Designing a minibinder for a gliding motility-associated protein

A binder that settles on an exposed sheet must deal with oily side chains and charged ones lying side by side. The gliding motility-associated C-terminal domain-containing protein from Chitinophagia poses this problem: at the site considered here, its strands and neighbouring loops mix aliphatic, aromatic, polar and charged residues. All structures and binding effects described here are computed, and none is measured.

The target sequence is: MKKDCYIEMPNTFTPNGDGLNEYFFPKSLLSRGVTAFKMSIFNRWGQLIFETTNPEGRGWDGRWNGVLQSNGVYIYLLDATLKNGQTEHYQGNVTLLR

The starting minibinder, 85 residues long, is: GRWYAEYVDENGNVRVRIDIGRERLEPDEPYAGDVVDDDGNPIGRAIFRYGYPHHFVFIPREALENELIPPPTLPPGRLVFFRVN

This is the structural model for those sequences.
């Protein structure tokens, strides 16, 4: 149980305009006491398509420069600094479905 | 000098070699590079952030060719960055 005190990431989101799961963002980010944050999203070829440093924002809506991105697997890198000064680094993938 | 990286597992074995294709790397910046075989031929892509040696995703050719195949999970390890003159 104590192993789950860190940031959790969704594995899928559905930016299809129905008001549900429209954004990709860490779960419970603010409740973990994050003081600094950076999340970067890449397509599978390594192009940076979204980046945010705002831990209170909504996250990625599945667009790159206003263009809806295709269904499929995308890559994230995430860095967070906690209140105690400890840093956390995560990487993984998320499936975009519509 | 040209920057490279190697993903080295806990036993010291090099699992992935990356040709970053740059002469300068900035801290905290994300990069992508070619994963290469012993002859320098690209066999995939890698995504990482310089200064974060545990912050690495390998995208093999099969995942590049099929948007539904997720990148594999690699054994625990770390990136080691180096330059070649």
């Amino acid at each position: 149980m104590k192993k789950d005190c860190y940031i959790e990431m969704p594995n899928t989101f559905t930016p299809n305009g129905d008001g549900l799961n429209e954004y990709f963002f860490p779960k419970s980010l603010l409740s973990r006491g994050v003081t600094a944050f950076k999340m970067s999203i890449f397509n599978r070829w390594g192009q940076l398509i979204f980046e945010t440093t705002n831990p209170e924002g909504r996250g990625w809506d599945g667009r790159w420069n206003g263009v809806l991105q295709s269904n499929g697997v995308y890559i994230y890198l995430l860095d967070a600094t906690l209140k105690n000064g400890q840093t956390e680094h995560y990487q993984g993938n998320v499936t975009l479905l519509r | 000098g040209r920057w490279y990286a190697e993903y080295v597992d806990e036993n010291g074995n090099v699992r992935v070699r990356i040709d970053i294709g740059r002469e300068r790397l900035e801290p905290d910046e994300p990069y992508a590079g070619d994963v290469v075989d012993d002859d320098g031929n690209p066999i995939g892509r890698a995504i990482f952030r310089y200064g974060y040696p545990h912050h690495f995703v390998f995208i093999p050719r099969e995942a590049l060719e099929n948007e539904l195949i997720p990148p594999p999970t690699l054994p625990p390890g770390r990136l080691v960055f180096f330059r070649v003159n």

In the starting model, binder strand residues P30, I47, V57 and I59 cover a hydrophobic patch formed by target F42, I75 and L77. Binder R49 and H55 meet a polar region around target D79, while a helix and the loop after it meet target R44, W45, G72 and V73. Each step makes one or more swaps in the running best, which at first is the starting design. Residues belong to the binder unless marked as the target's.

The R49L+F56N+P70W variant is predicted to associate with the target far less readily than the running best. Strand residue R49 forms a salt bridge with target D79, hydrogen bonds to target S40 and lies against target L77, and leucine could supply only the last of these. In the loops, F56 grazes target Q91 and P70 rests on target V73. The variant has no reliable bound arrangement. Losing the arginine is a plausible cause, but the swaps cannot be judged separately.

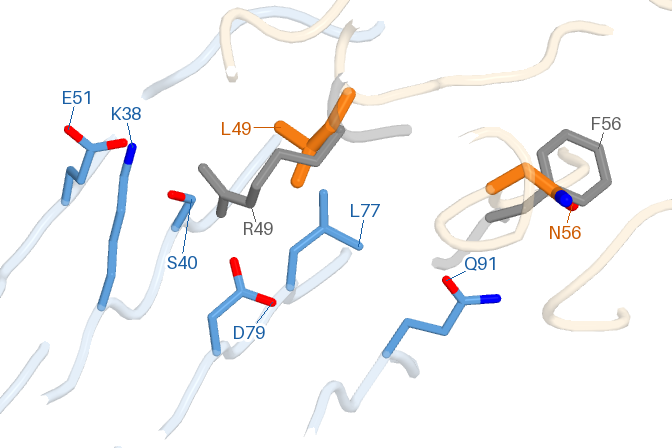
R49L+F56N near target K38, S40, L77, D79 and Q91, with old side chains gray, new ones orange and target residues blue. The close-ups each come from a single predicted structure, whose polar contacts are dashed; the text counts only contacts that most of the models share.

What A63R produces is much weaker predicted binding. A63, in the helix, makes a backbone hydrogen bond with target R44, and with arginine here the model cannot place the binder with confidence. A long, positive side chain near a target arginine may bring both crowding and repulsion.

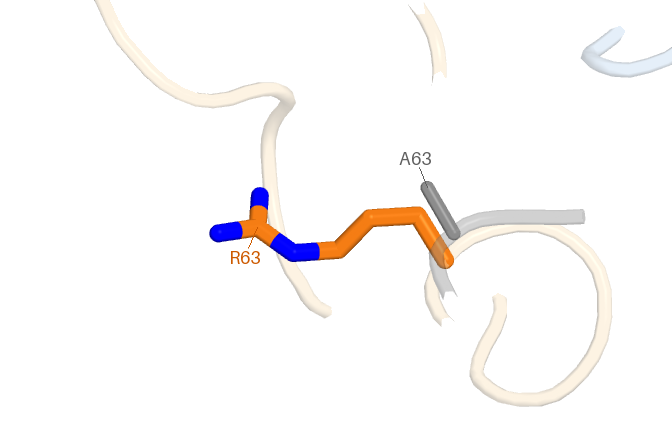
A63R, with no target residue close enough to be drawn.

If we introduce I59K+L64F, we see much looser binding in the prediction. Strand residue I59 sits against target R44 and I75, while helix residue L64 touches target W45 and makes a backbone hydrogen bond with target R44. No convincing complex remains. Lysine would put a positive charge between a hydrophobic residue and an arginine, though the bulkier phenylalanine may share the blame.

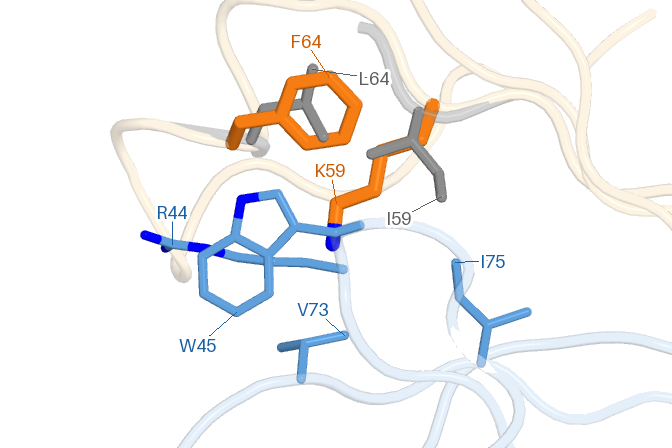
I59K+L64F with target R44, W45, V73 and I75.

The A32K variant is expected to associate far less readily than the running best. The methyl group of A32 projects from a strand onto target G46, and the lysine variant finds no dependable fit. Because glycine has no side chain, the proteins can approach closely here, probably leaving too little room for lysine.

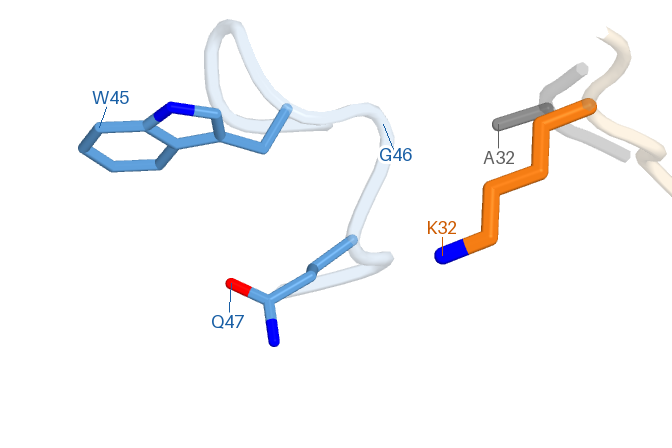
A32K beside target W45, G46 and Q47.

What A63K+L64F+P70E produces in the model is much weaker binding. The original residues meet target R44, W45 and V73, respectively, whereas the variant's placement is too uncertain to read. Position 63 again brings positive charge toward target R44, and glutamate replaces a nonpolar contact with a valine. Either could hurt, as could the aromatic ring at 64.

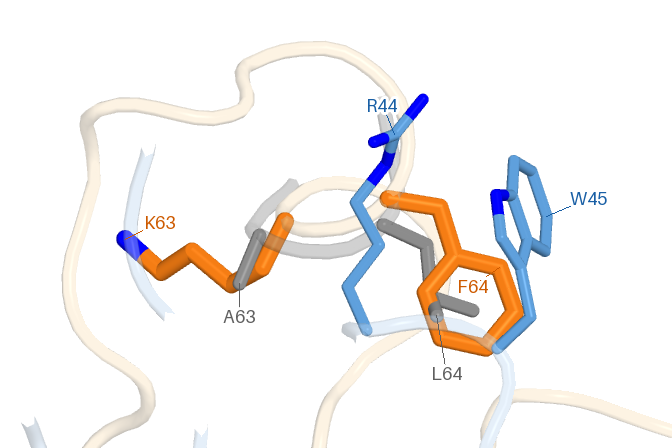
A63K+L64F beside target R44 and W45.

If we introduce Y52E+H55R+E67P, predicted binding holds about steady. All three lie in loops. R55 makes a salt bridge with target D79, where histidine made a hydrogen bond, and it bonds to the backbone of target L78 and Y90 while giving up a hydrogen bond to target Q91. E52 keeps tyrosine's contact with target H89 and adds a hydrogen bond, but brings negative charge near target D79. P67 rests on target R44 instead of G72 and preserves the backbone bond to target V73. Gains and costs may cancel, and the starting design remains the running best.

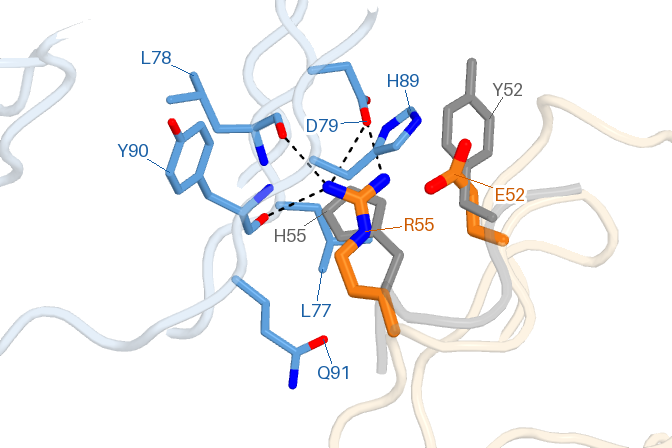
Y52E+H55R with target L77, L78, D79, H89, Y90 and Q91.

The E67M+L68F variant is modelled as associating about as readily as the running best. M67 retains glutamate's contacts with target G72 and V73. Where L68 only brushes those two residues, F68 lies against target N71, G72 and T95, although P70 leaves target V73. The added packing brings no net benefit, and the pair is set aside.

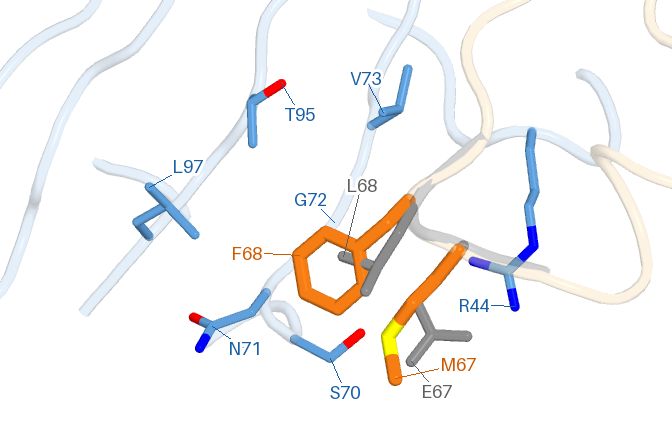
E67M+L68F with target R44, N71, G72, V73, T95 and L97.

What L68F alone produces is tighter predicted binding, and it becomes the running best. The ring settles on target N71 and G72, apparently covering surface that leucine hardly reaches, and P70 again loses its contact. Comparison with the previous step suggests that E67M cancels this gain, for reasons its contacts do not reveal. A neutral combination can thus hide a useful swap.

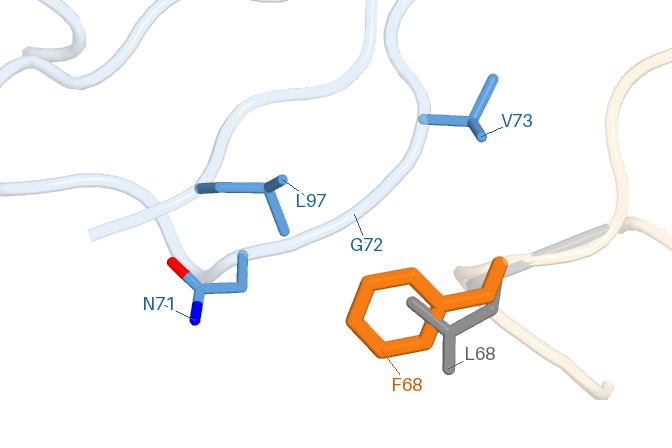
L68F with target N71, G72, V73 and L97.

If we introduce P30T+I59L, we see much looser computed binding. Both strand positions keep their partners, target F42 for T30 and target R44 and I75 for L59. Elsewhere, however, A32 parts from target G46, and R45 loses its hydrogen bond and packing with target W45. Modest changes of shape may shift how the binder's sheet sits, though neither swap is tested alone.

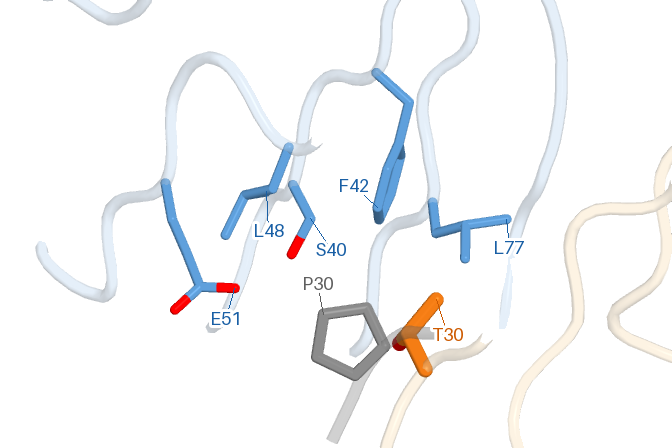
P30T with target S40, F42, L48, E51 and L77.

The I69V variant is predicted to associate about as readily as the running best and is not kept. Either side chain at this loop position merely skims target V73, so removing one carbon plausibly matters little. R45 stops packing against target W45, with no evident cost.

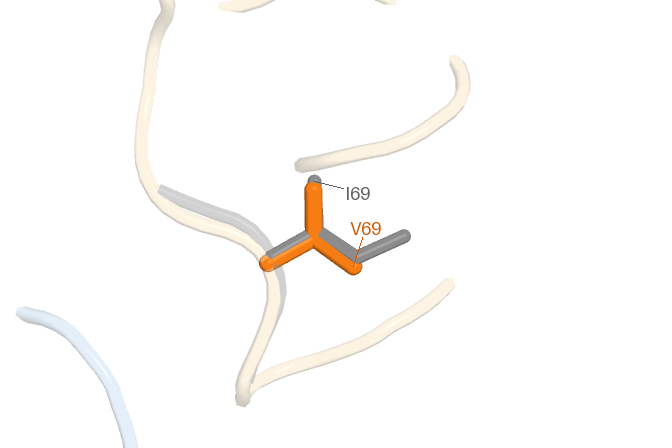
I69V, with no target residue near enough to appear.

What P30A+R49E+E67M produces is much weaker predicted binding, with no trustworthy bound structure. Glutamate at 49 would face target D79 with a like charge, turning a salt bridge into repulsion. That is an appealing explanation, but P30A also trims the residue covering target F42, and E67M, beside target G72, is already suspect.

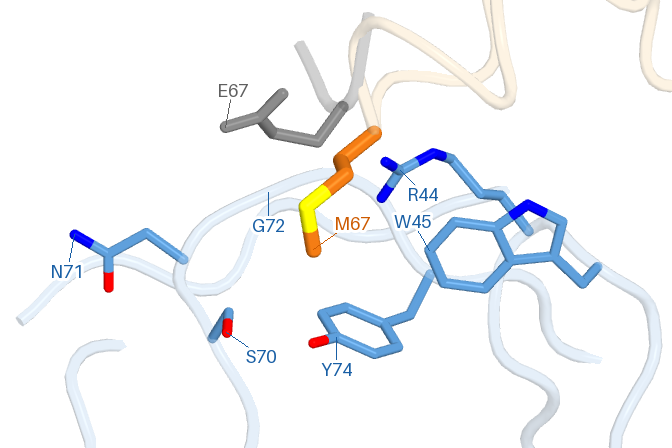
E67M, with the variant laid onto the earlier design's pose, near target R44, W45, N71, G72 and Y74.

If we introduce A32D+I59L+I69L, the model gives much looser binding. D32 still meets target G46, L59 still meets target R44 and I75, and L69 remains marginal, but A63 loses its backbone bond with target R44. Confining a carboxylate where alanine sat is probably costly. I59L also recurs from an earlier large loss, which raises suspicion without isolating it.

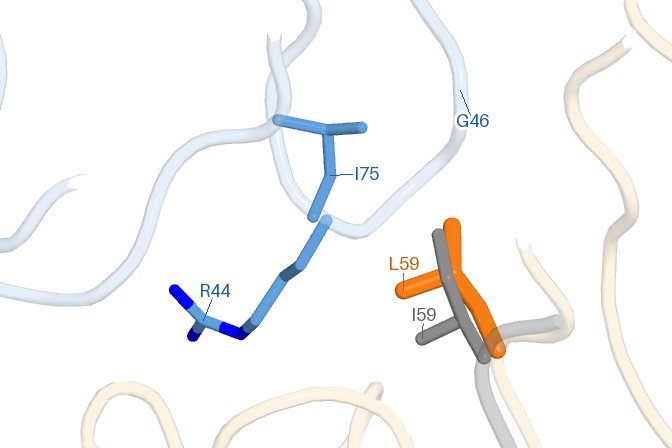
I59L with target R44, G46 and I75.

The A32V variant is expected to associate less readily than the running best. Valine keeps the contact with target G46, and P70 returns to target V73. However, H55 loses its hydrogen bond to target Q91, and R45 and R49 lose packing against target W45 and D79, respectively. Since even an uncharged enlargement hurts, size appears to matter at 32, consistent with the larger loss for lysine.

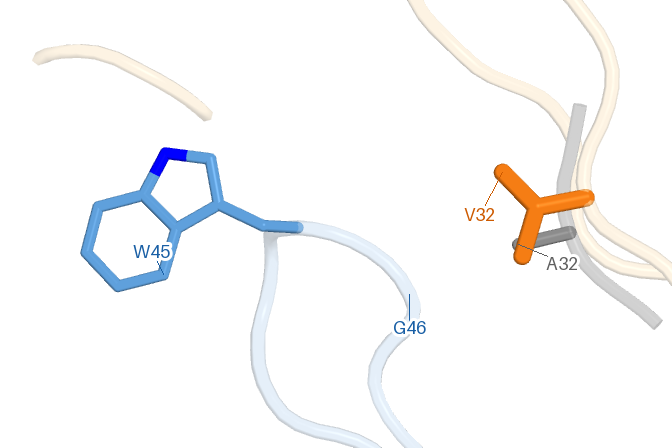
A32V beside target W45 and G46.

What W3Y+V16L produces is tighter computed binding, and both swaps join L68F in the running best. Neither strand position has a lasting contact with the target before or after, and the one change at the interface is that R45 no longer leans on target W45. The contacts do not explain the gain, although an effect on the binder's own fold is possible.

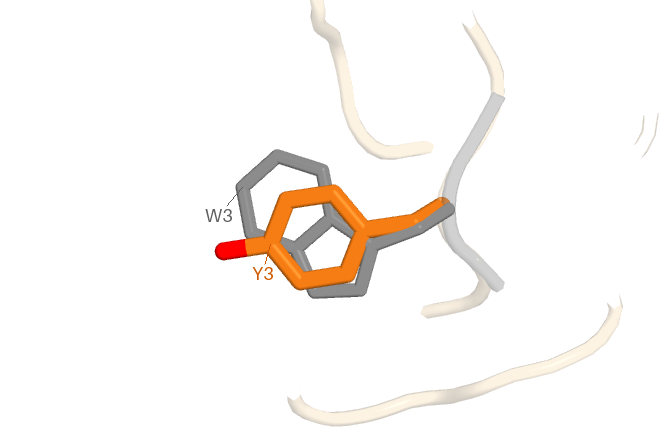
W3Y, with no target residue within drawing range.

If we introduce G1S+E23D+Y52D, we see tighter predicted binding, and all three are carried forward. Loop positions 1 and 23 make no steady target contact in either form. D52 gives up tyrosine's contact with target H89 and sits near the like charge of target D79. Meanwhile H54 gains packing and a hydrogen bond with target H89, and H55 settles against target D79. This rearrangement may outweigh the lost salt bridge from E29 to target K38 and the lost packing of I47 on target L77 and R49 on target D79, but no single swap can take the credit.

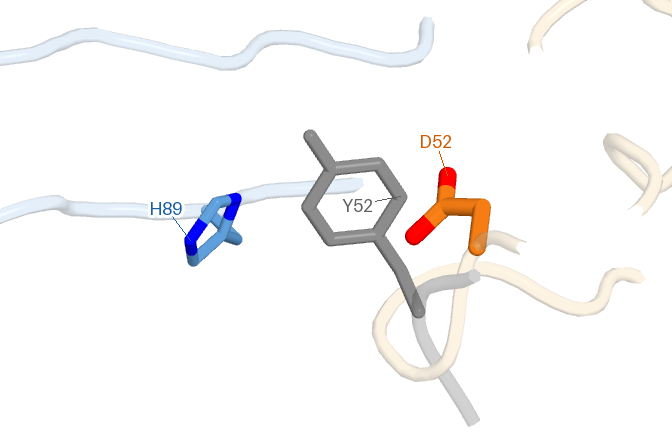
Y52D beside target H89.

The F68W variant is modelled as associating about as readily as the running best, so phenylalanine stays. By now F68 covers target N71, G72, T95 and L97, and tryptophan covers the same residues. The larger ring system seems to find nothing more to use.

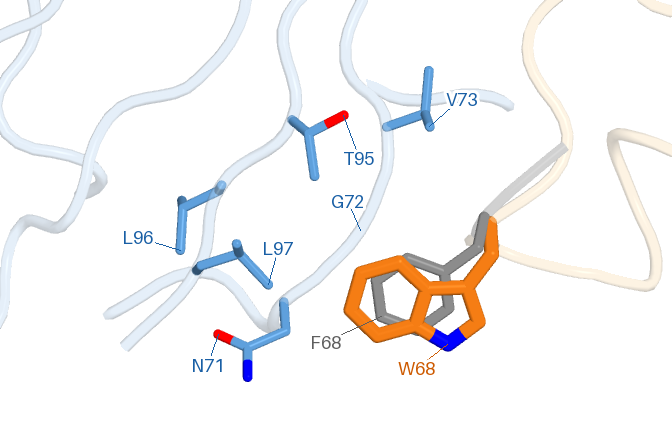
F68W with target N71, G72, V73, T95, L96 and L97.

What R49Y+H55Y+L64E produces is much weaker predicted binding, and the binder has no well-defined position on the target. The tyrosines replace both residues that bond to target D79, while glutamate puts a charge where leucine lay against target W45. Two regions are disturbed together, and either could account for the loss.

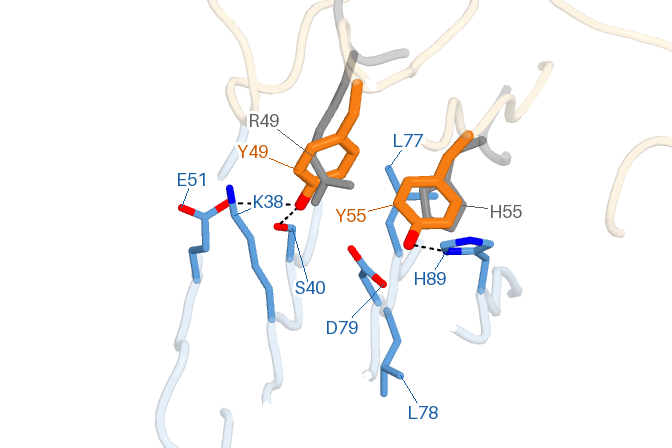
R49Y+H55Y with target K38, S40, L77, D79 and H89.

If we introduce F56K+F68L, the prediction is looser binding, and the running best stands. K56 preserves the backbone hydrogen bond that F56 makes with target Q91. L68, by contrast, gives up the ring's contacts with target N71, G72, T95 and L97 and only grazes target V73. Given the earlier gain from L68F alone, losing the ring is the likelier cause.

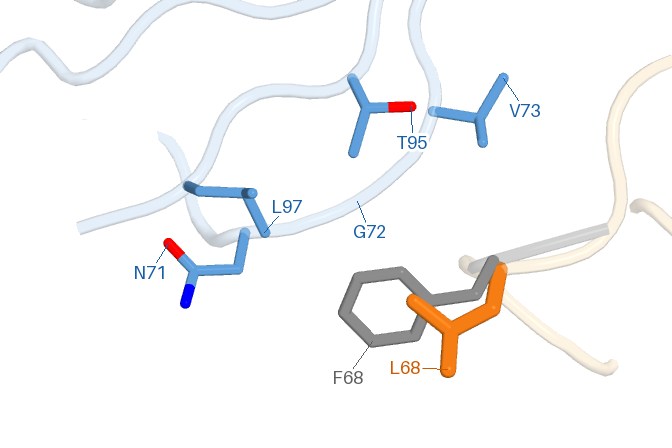
F68L with target N71, G72, V73, T95 and L97.

The best design overall carries G1S+W3Y+V16L+E23D+Y52D+L68F and is predicted to bind far better than the start, with a confidently modelled interface. Its sequence is: SRYYAEYVDENGNVRLRIDIGRDRLEPDEPYAGDVVDDDGNPIGRAIFRYGDPHHFVFIPREALENEFIPPPTLPPGRLVFFRVN

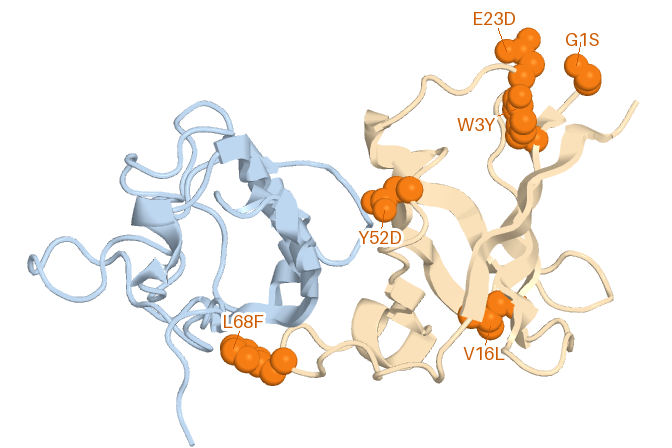
The whole final complex, with the target pale blue, the binder pale orange and side chains that differ from the start as orange spheres.

For this target, the predictions favor a closely fitted nonpolar centre, with binder P30, I47, V57 and I59 over target F42 and I75, and a small alanine at 32 against target G46. They favor an aromatic ring at 68, either phenylalanine or tryptophan, over target N71, G72, T95 and L97. Around target D79 they favor positive or hydrogen-donating partners: arginine at 49 and histidine at 55, where arginine is also tolerated in one combination. H54 engages target H89, L64 covers target W45, and backbone bonds from 56, 64 and 67 reach target Q91, R44 and V73. Swaps away from the interface can also help.

The predictions most clearly disfavor larger residues at 32 and arginine at 63, near target R44. With less certainty, because the evidence comes from combined swaps, they also argue against lysine at 63 and against replacing P30, R49, I59 or L64.